# Substitutions in a minibinder against a Lactococcus methyltransferase

The target is methylated-DNA--[protein]-cysteine S-methyltransferase from Lactococcus.

Target sequence: MKKVLYKNYFETPLGQMVSITDLERLYLLEFIERKNLGKELEKLKALFKMEQNELSTRVEKEVGEYFRGERKRFDLPLVLEGTEFQKKIWLEVEQTPFGQTRSYKEIAQKIGNPRASIAVGAANAANRYAIIIPCHRLKKSTGKLAGYAAGIWRKEWLLNFEEEVENDS

Starting binder sequence: SDEDARRLRKLMRAFMAMDKPSVEELERLIAEAEAILARTDDSDPDQKKLVLRLLRMLREALAKRRREEAQ

Backbone model:
């Protein structure tokens, strides 16, 4: 018997996003144009209902606050499904401050595996929580953008936006 | 251009921050977004998509406010 999860679509300046929740936890938050979104949804092994609940309303509200420059950190109950290595990476990426960037190498060093920068990139690409786990804040050591599942132009936009919000503060 | 990209981000932030914007405020934002669109050619499809999205959001908000003020 598949679990039931709730799907909610909402608009942002960068396009439509979808949230997947149960009544207590967030399972996915992505731009609808994310590469392989359908495959990521299939991995949840759930029946989806098009229905808003208290949590999905809160997700939409907090994302709206982020795009207004009013929210720089999220306090949402995430389901982190992955290897122990992936979870370490996502928790460390989450600490990257709004308006700042870190390299994949810096993340690898911080989690105690300095040779793992390629694996950090792979875990970053597997992130199911756009914006909340701020994979857009990671760059190569050269400063060059490596990629973004929802399109590198969104990554550039988010970085410029965050810098401008910080400069206006 | 980089300047228009920054203007577009600023317009988006301004609209998102407004609580119950007036018809006049929305018309001003629409005019600014239309000016950016006029300067955005087809070689920059990501910026064109973004400005068209903002215009759609603004025009929907304007139509809503006009219905409310007509009642």
């Amino acid at each position: 018997m598949k679990k039931v999860l709730y799907k909610n679509y909402f608009e942002t300046p960068l396009g439509q996003m979808v949230s997947i929740t149960d009544l207590e936890r967030l399972y996915l938050l992505e731009f609808i144009e994310r590469k392989n979104l359908g495959k990521e949804l299939e991995k949840l092994k759930a029946l989806f209902k098009m229905e808003q609940n208290e949590l999905s309303t809160r997700v939409e509200k907090e994302v709206g606050e982020y795009f207004r420059g009013e929210r720089k950190r999220f306090d949402l109950p995430l389901v982190l499904e992955g290897t122990e290595f992936q979870k370490k990476i996502w928790l460390e990426v989450e600490q990257t401050p709004f308006g700042q960037t870190r390299s994949y190498k810096e993340i690898a060093q911080k989690i105690g595996n300095p040779r793992a920068s390629i694996a950090v990139g792979a875990a970053n690409a597997a992130n199911r929580y756009a914006i909340i786990i701020p994979c857009h804040r990671l760059k190569k050591s050269t400063g060059k953008l490596a990629g973004y599942a929802a399109g590198i132009w969104r990554k550039e936009w988010l970085l410029n936006f965050e810098e401008e919000v910080e400069n206006d503060s | 251009s980089d300047e228009d990209a920054r203007r577009l981000r600023k317009l988006m932030r301004a609209f998102m921050a407004m609580d119950k914007p007036s018809v006049e405020e929305l018309e001003r934002l629409i005019a600014e977004a239309e000016a950016i669109l006029a300067r955005t050619d087809d070689s920059d499809p990501d910026q064109k998509k973004l400005v068209l999205r903002l215009l759609r959001m603004l025009r929907e908000a304007l139509a809503k406010r006009r219905r409310e003020e007509a009642q």

All structures and binding effects here come from a predictive model's assessment of the interface, not from measurement.

## Round 1: K49->H

K49->H, in binder helix 3, is predicted to impair binding. K49 has no stable contact with the target, yet with histidine there the binder cannot be placed reliably. No lost contact explains this, and the starting design remains the parent sequence.

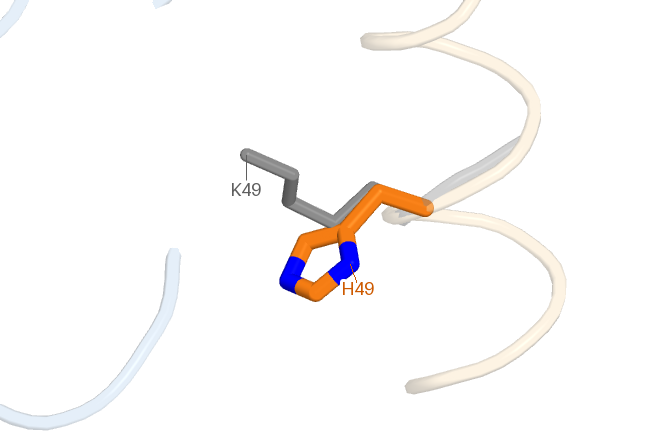
K49->H, old side chain in gray and new in orange; target residues, blue in close-ups, are too distant to appear here. In every panel, a dashed line is a polar contact in that particular model; only those that persist from model to model count as bonds in the text.

## Round 2: L50->Q and M57->A

With L50->Q and M57->A in helix 3, predicted affinity decreases sharply. Binder L50 rests against target L14 and W153, while M57 has no lasting partner. The variant has no dependable binding mode. A polar amide may suit that hydrophobic patch poorly, though its effect is not isolated. Neither substitution is kept.

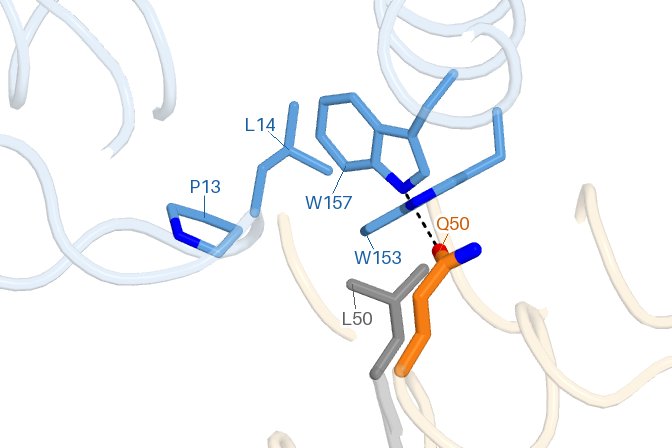
L50->Q with target P13, L14, W153 and W157.

## Round 3: R66->E

R66->E, late in helix 3, leaves predicted affinity about the same. Neither side chain engages the target consistently, which probably explains why the charge reversal is tolerated. The parent sequence keeps R66.

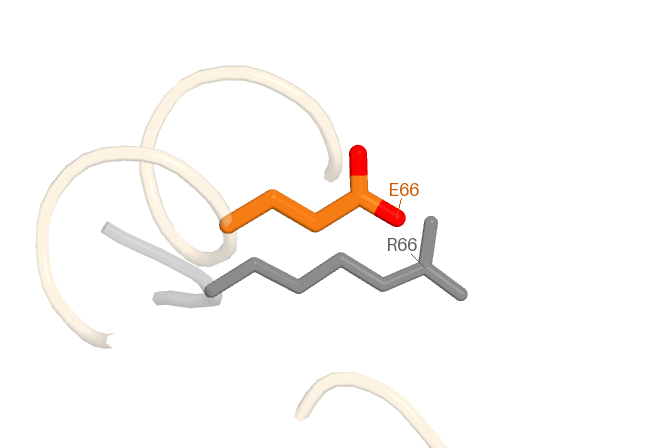
R66->E, with no target residue near enough to draw.

## Round 4: L50->M and R53->N

The helix 3 pair L50->M and R53->N is predicted to impair binding. In the parent sequence, L50 meets target L14 and W153, and R53 lies against target G15 and forms a salt bridge with E11. The variant's placement is uncertain. Either the more flexible methionine or the short, neutral asparagine could be responsible, and both are dropped.

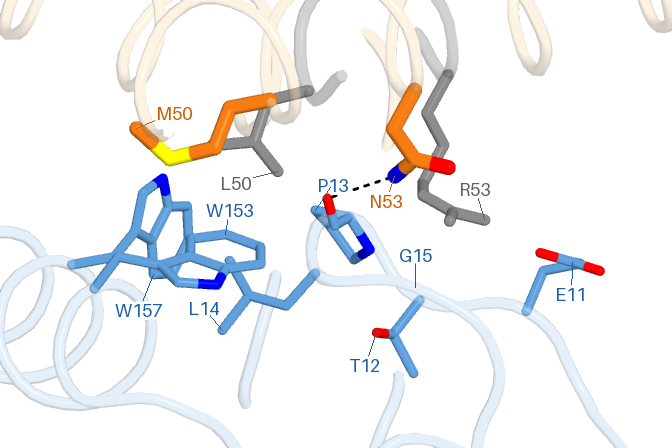
R53->N and L50->M with target E11 through G15, W153 and W157.

## Round 5: A17->G and D46->N

Predicted affinity increases with A17->G in helix 1 and D46->N in helix 3. Before and after, binder position 17 only grazes target R68, and position 46 sits against target W153. A neutral amide may be a better neighbor for the indole ring than a carboxylate, but the contacts do not show which substitution helps. Both enter the parent sequence.

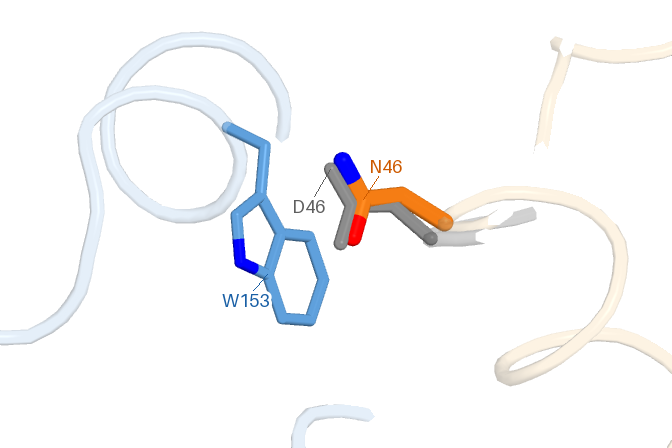
D46->N beside target W153.

## Round 6: M12->L and M16->L

M12->L and M16->L, both in helix 1, are predicted to improve binding. Binder L12 retains methionine's contacts with target P13 and W157. Position 16 shifts from target P13 and R68 to F67 and R68, and binder R13 gains target F161. The leucines may settle the helix differently on this surface, though their contributions cannot be separated. Both carry forward.

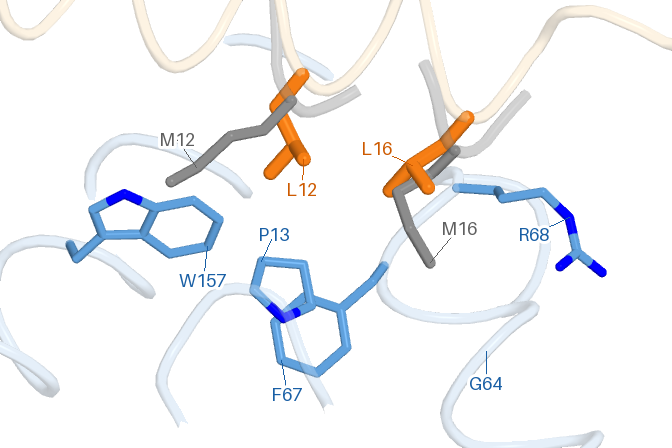
M16->L and M12->L with target P13, G64, F67, R68 and W157.

## Round 7: L29->M and L54->G

Combining L29->M in helix 2 with L54->G in helix 3 increases predicted affinity. Neither position has a stable target contact before or after, so the effect is presumably indirect, perhaps through packing between the binder's helices. Binder R13 gains target R68, and L16 gains target P13. Meanwhile binder R9 loses its packing against target E164, and L12 draws back from target P13 and W157. This variant becomes the parent sequence.

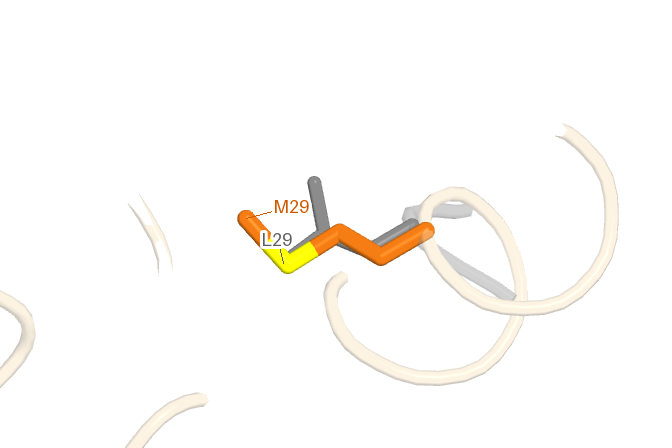
L29->M, with no target residue within drawing range.

## Round 8: A31->G and L50->A

A31->G in helix 2 and L50->A in helix 3 are predicted to impair binding severely. Position 31 stays out of the interface, while A50 loses leucine's hold on target L14 and W153. Binder R13 and R53 lose target F161 and P13 respectively, although M57 gains target T12. Uncovering the hydrophobic patch may be costly, and glycine may also loosen helix 2. The pair is discarded.

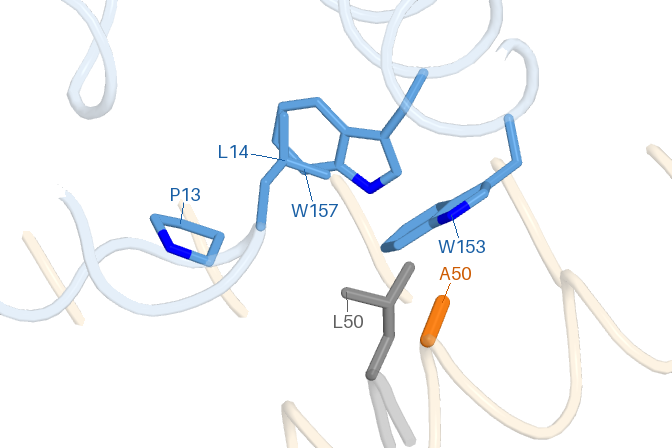
L50->A with target P13, L14, W153 and W157.

## Round 9: L16->M and M57->L

A large decrease in predicted affinity follows L16->M in helix 1 and M57->L in helix 3. Position 16 keeps target P13 and R68, while position 57 goes from brushing target P13 to lying against E11. Target P13 gains binder L12 but loses binder R53. These modest shifts do not explain so large an effect. The parent sequence stands.

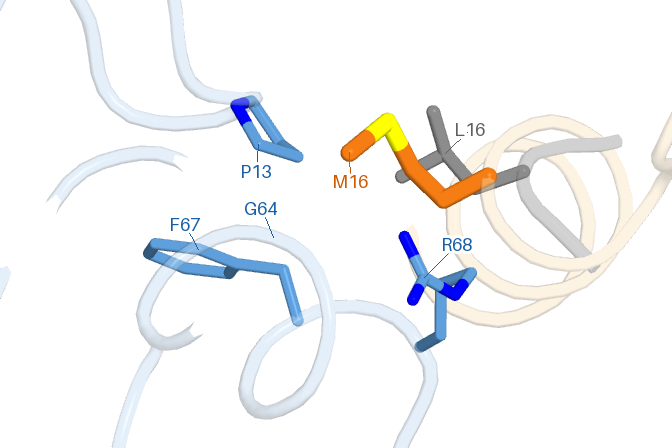
L16->M with target P13, G64, F67 and R68.

## Round 10: L12->W and N46->D

L12->W in helix 1 with N46->D in helix 3 is predicted to impair binding strongly. Tryptophan presses on target P13, which leucine only skims, and position 46 stays against target W153. Binder L16 gains target F67, while R53 loses target P13. A penalty for the restored negative charge would agree with round 5, but tryptophan's bulk could also matter. Neither is retained.

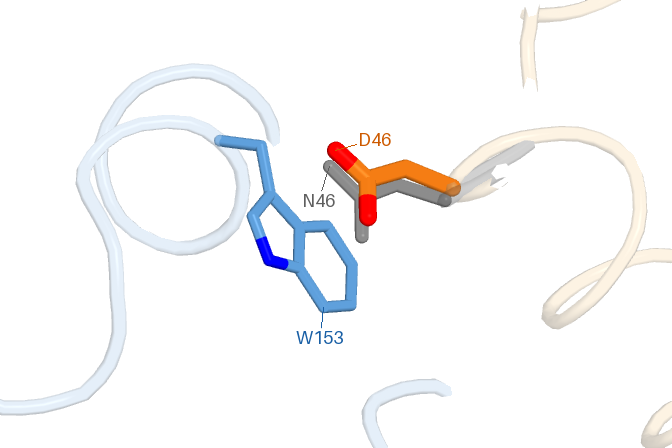
N46->D beside target W153.

## Round 11: R9->T and N46->G

Predicted affinity decreases steeply with R9->T in helix 1 and N46->G in helix 3. Binder R9 lies along target W157, N160 and F161 and forms a salt bridge with E164, while binder N46 touches target W153. Threonine lacks arginine's reach and charge, and glycine has no side chain, so both helices may lose an anchor. No reliable complex emerges, and the parent sequence is unchanged.

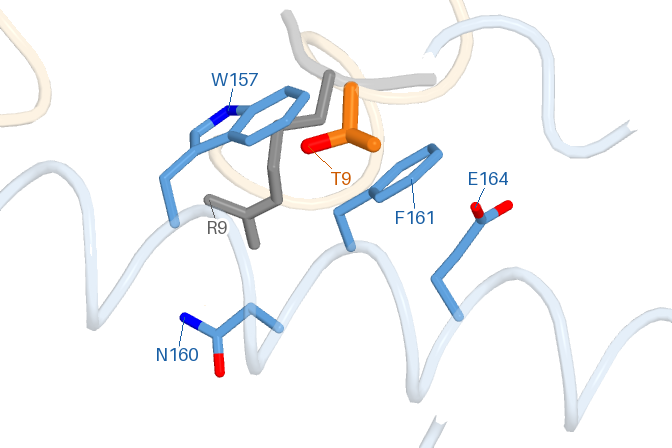
R9->T with target W157, N160, F161 and E164.

## Round 12: N46->E and R53->T

N46->E and R53->T in helix 3 are predicted to impair binding. E46 still meets target W153, but T53 gives up arginine's salt bridge to target E11 and only grazes T12, P13 and G15. Binder L50 gains target W157, while K49 comes near the similarly charged target R154. Looser contact with the loop, that repulsion or the acid at 46 could each contribute. Both substitutions are dropped.

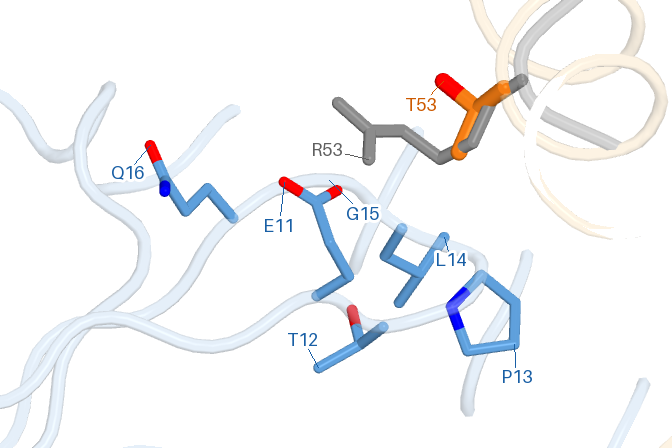
R53->T with target E11 through Q16.

## Round 13: L50->A and R53->H

With L50->A and R53->H in helix 3, predicted affinity increases. H53 leaves arginine's target partners E11, P13 and G15 for L14 and W153, while A50 keeps only W153. Binder K49 gains target W153, M57 gains target E11 and L16 gains target F67, although R13 loses target F161.

L50->A is also part of the heavy loss in round 8, so context appears to matter. Here alanine plausibly makes room for the histidine ring to cover the patch that leucine vacates. Both join the parent sequence.

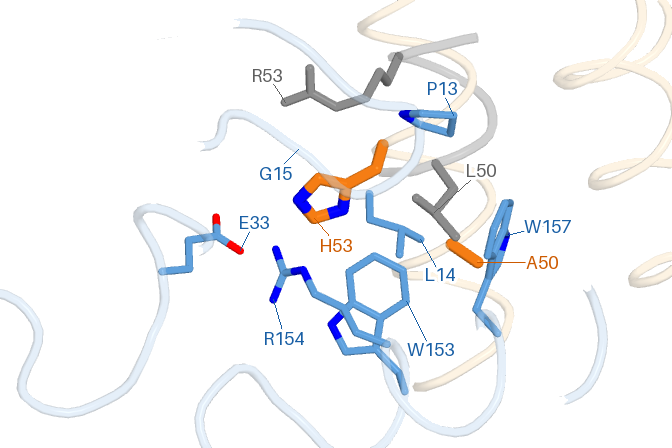
R53->H and L50->A with target P13, L14, G15, E33, W153, R154 and W157.

## Round 14: R13->F and H53->K

R13->F in helix 1 and H53->K in helix 3 greatly decrease predicted affinity. Binder R13 lies against target R68 and pairs with D168, a salt bridge that phenylalanine cannot make. Lysine lacks the flat ring that binder H53 offers to target L14 and W153. The variant cannot be positioned with confidence, so either explanation is tentative. The parent sequence is retained.

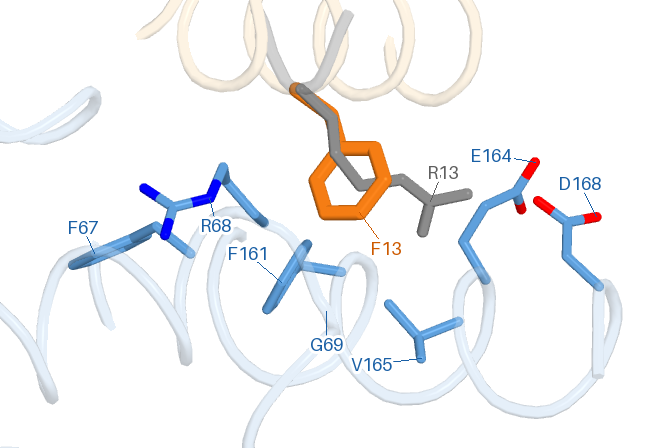
R13->F with target F67, R68, G69, F161, E164, V165 and D168.

## Round 15: R13->H and H53->S

At the same positions, R13->H and H53->S are predicted to impair binding. H13 stays against target R68 and hydrogen bonds to its backbone, but the salt bridge to D168 is gone. S53 keeps target L14 and W153 and adds hydrogen bonds to the backbone of P13 and G15. The new bonds apparently do not make up for the lost charge, the lost ring or both. Neither carries forward.

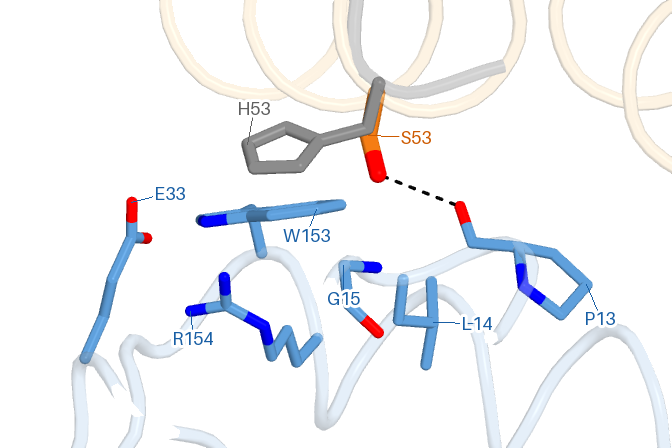
H53->S with target P13, L14, G15, E33, W153 and R154.

## Round 16: N46->Y and M57->K

Predicted affinity decreases sharply with N46->Y and M57->K in helix 3. In the parent sequence, N46 touches target W153 and hydrogen bonds to E156, and M57 lies along target E11, T12 and P13. The variant yields no trustworthy arrangement. Tyrosine may be too large, or lysine may replace methionine's nonpolar packing poorly despite the nearby acid. The pair is set aside.

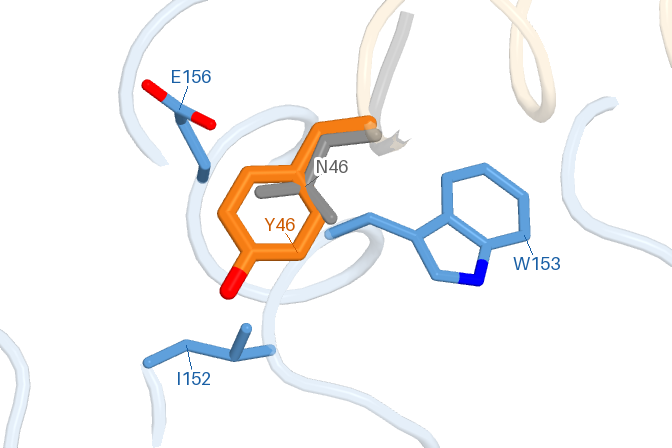
N46->Y with target I152, W153 and E156.

## Round 17: G17->F and E60->K

G17->F in helix 1 and E60->K in helix 3 leave predicted affinity essentially unchanged. F17 reaches target R68 and E70, whereas glycine hardly meets R68. K60 replaces a like-charge approach to target E11 with a salt bridge. However, binder K10 loses its salt bridge to target D168, which may offset these gains. The parent sequence keeps G17 and E60.

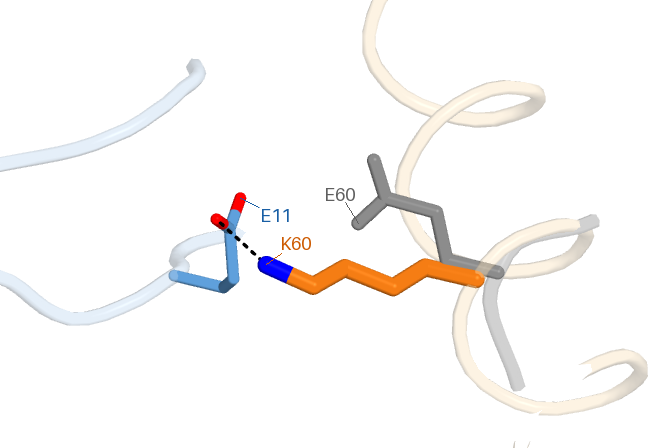
E60->K beside target E11.

## Round 18: L16->M

L16->M alone, in helix 1, is predicted to improve binding. Methionine keeps leucine's target partners P13, F67 and R68, and binder R13 regains target F161. The unbranched chain may fit this site better in the current background. The result suggests that the loss in round 9 stems from M57->L or from that round's different parent sequence. M16 is kept.

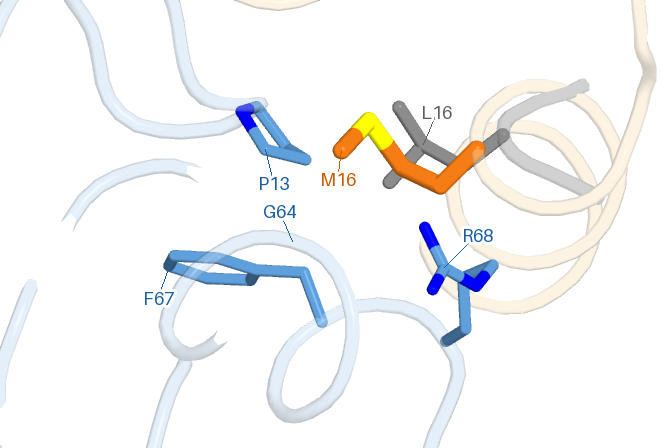
L16->M with target P13, G64, F67 and R68.

## The final design

The round 18 variant is the best overall, with a confidently modelled interface and far higher predicted affinity than the starting design. It carries M12->L, A17->G, L29->M, D46->N, L50->A, R53->H and L54->G, with position 16 back at its original methionine.

Final binder sequence: SDEDARRLRKLLRAFMGMDKPSVEELERMIAEAEAILARTDDSDPNQKKAVLHGLRMLREALAKRRREEAQ

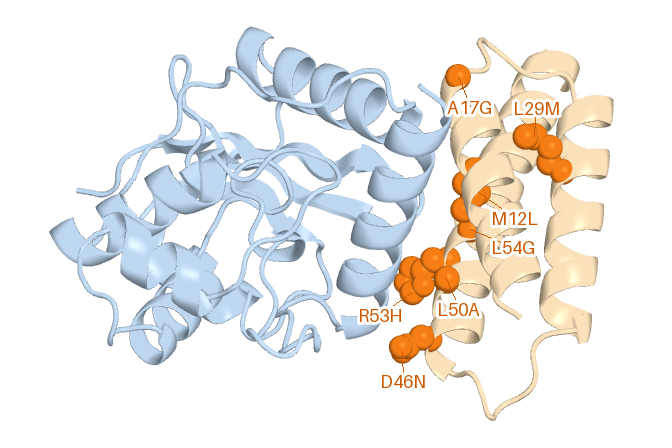
The whole final complex, with the target pale blue, the binder pale orange and side chains that differ from the start as orange spheres.

## What this target wants from a binder

The predictions favor an interface carried by binder helices 1 and 3. On helix 1, long, positive side chains suit positions 9 and 13. R9 spans target W157, N160 and F161 and pairs with E164, while R13 contacts target R68 and F161 and pairs with D168. Medium-sized hydrophobic residues fit alongside, with L12 on target P13 and M16 on target P13, F67 and R68.

On helix 3, the predictions favor surrounding target W153 with a neutral amide at 46, lysine at 49, and alanine at 50 paired with histidine at 53. In the final model, H53 also covers target L14 and hydrogen bonds to E33 and R154, and binder M57 lies along the target's E11 to P13 stretch.

The predictions disfavor replacing either of those arginines or M57, putting histidine at 49 or tryptophan at 12, placing an acid, glycine or tyrosine at 46, and leaving target L14 and W153 uncovered. Most of this evidence comes from paired substitutions, so individual preferences remain inferences. Extra hydrogen bonds or salt bridges do not guarantee higher predicted affinity, and a substitution that accompanies a loss in one combination can be favored in another.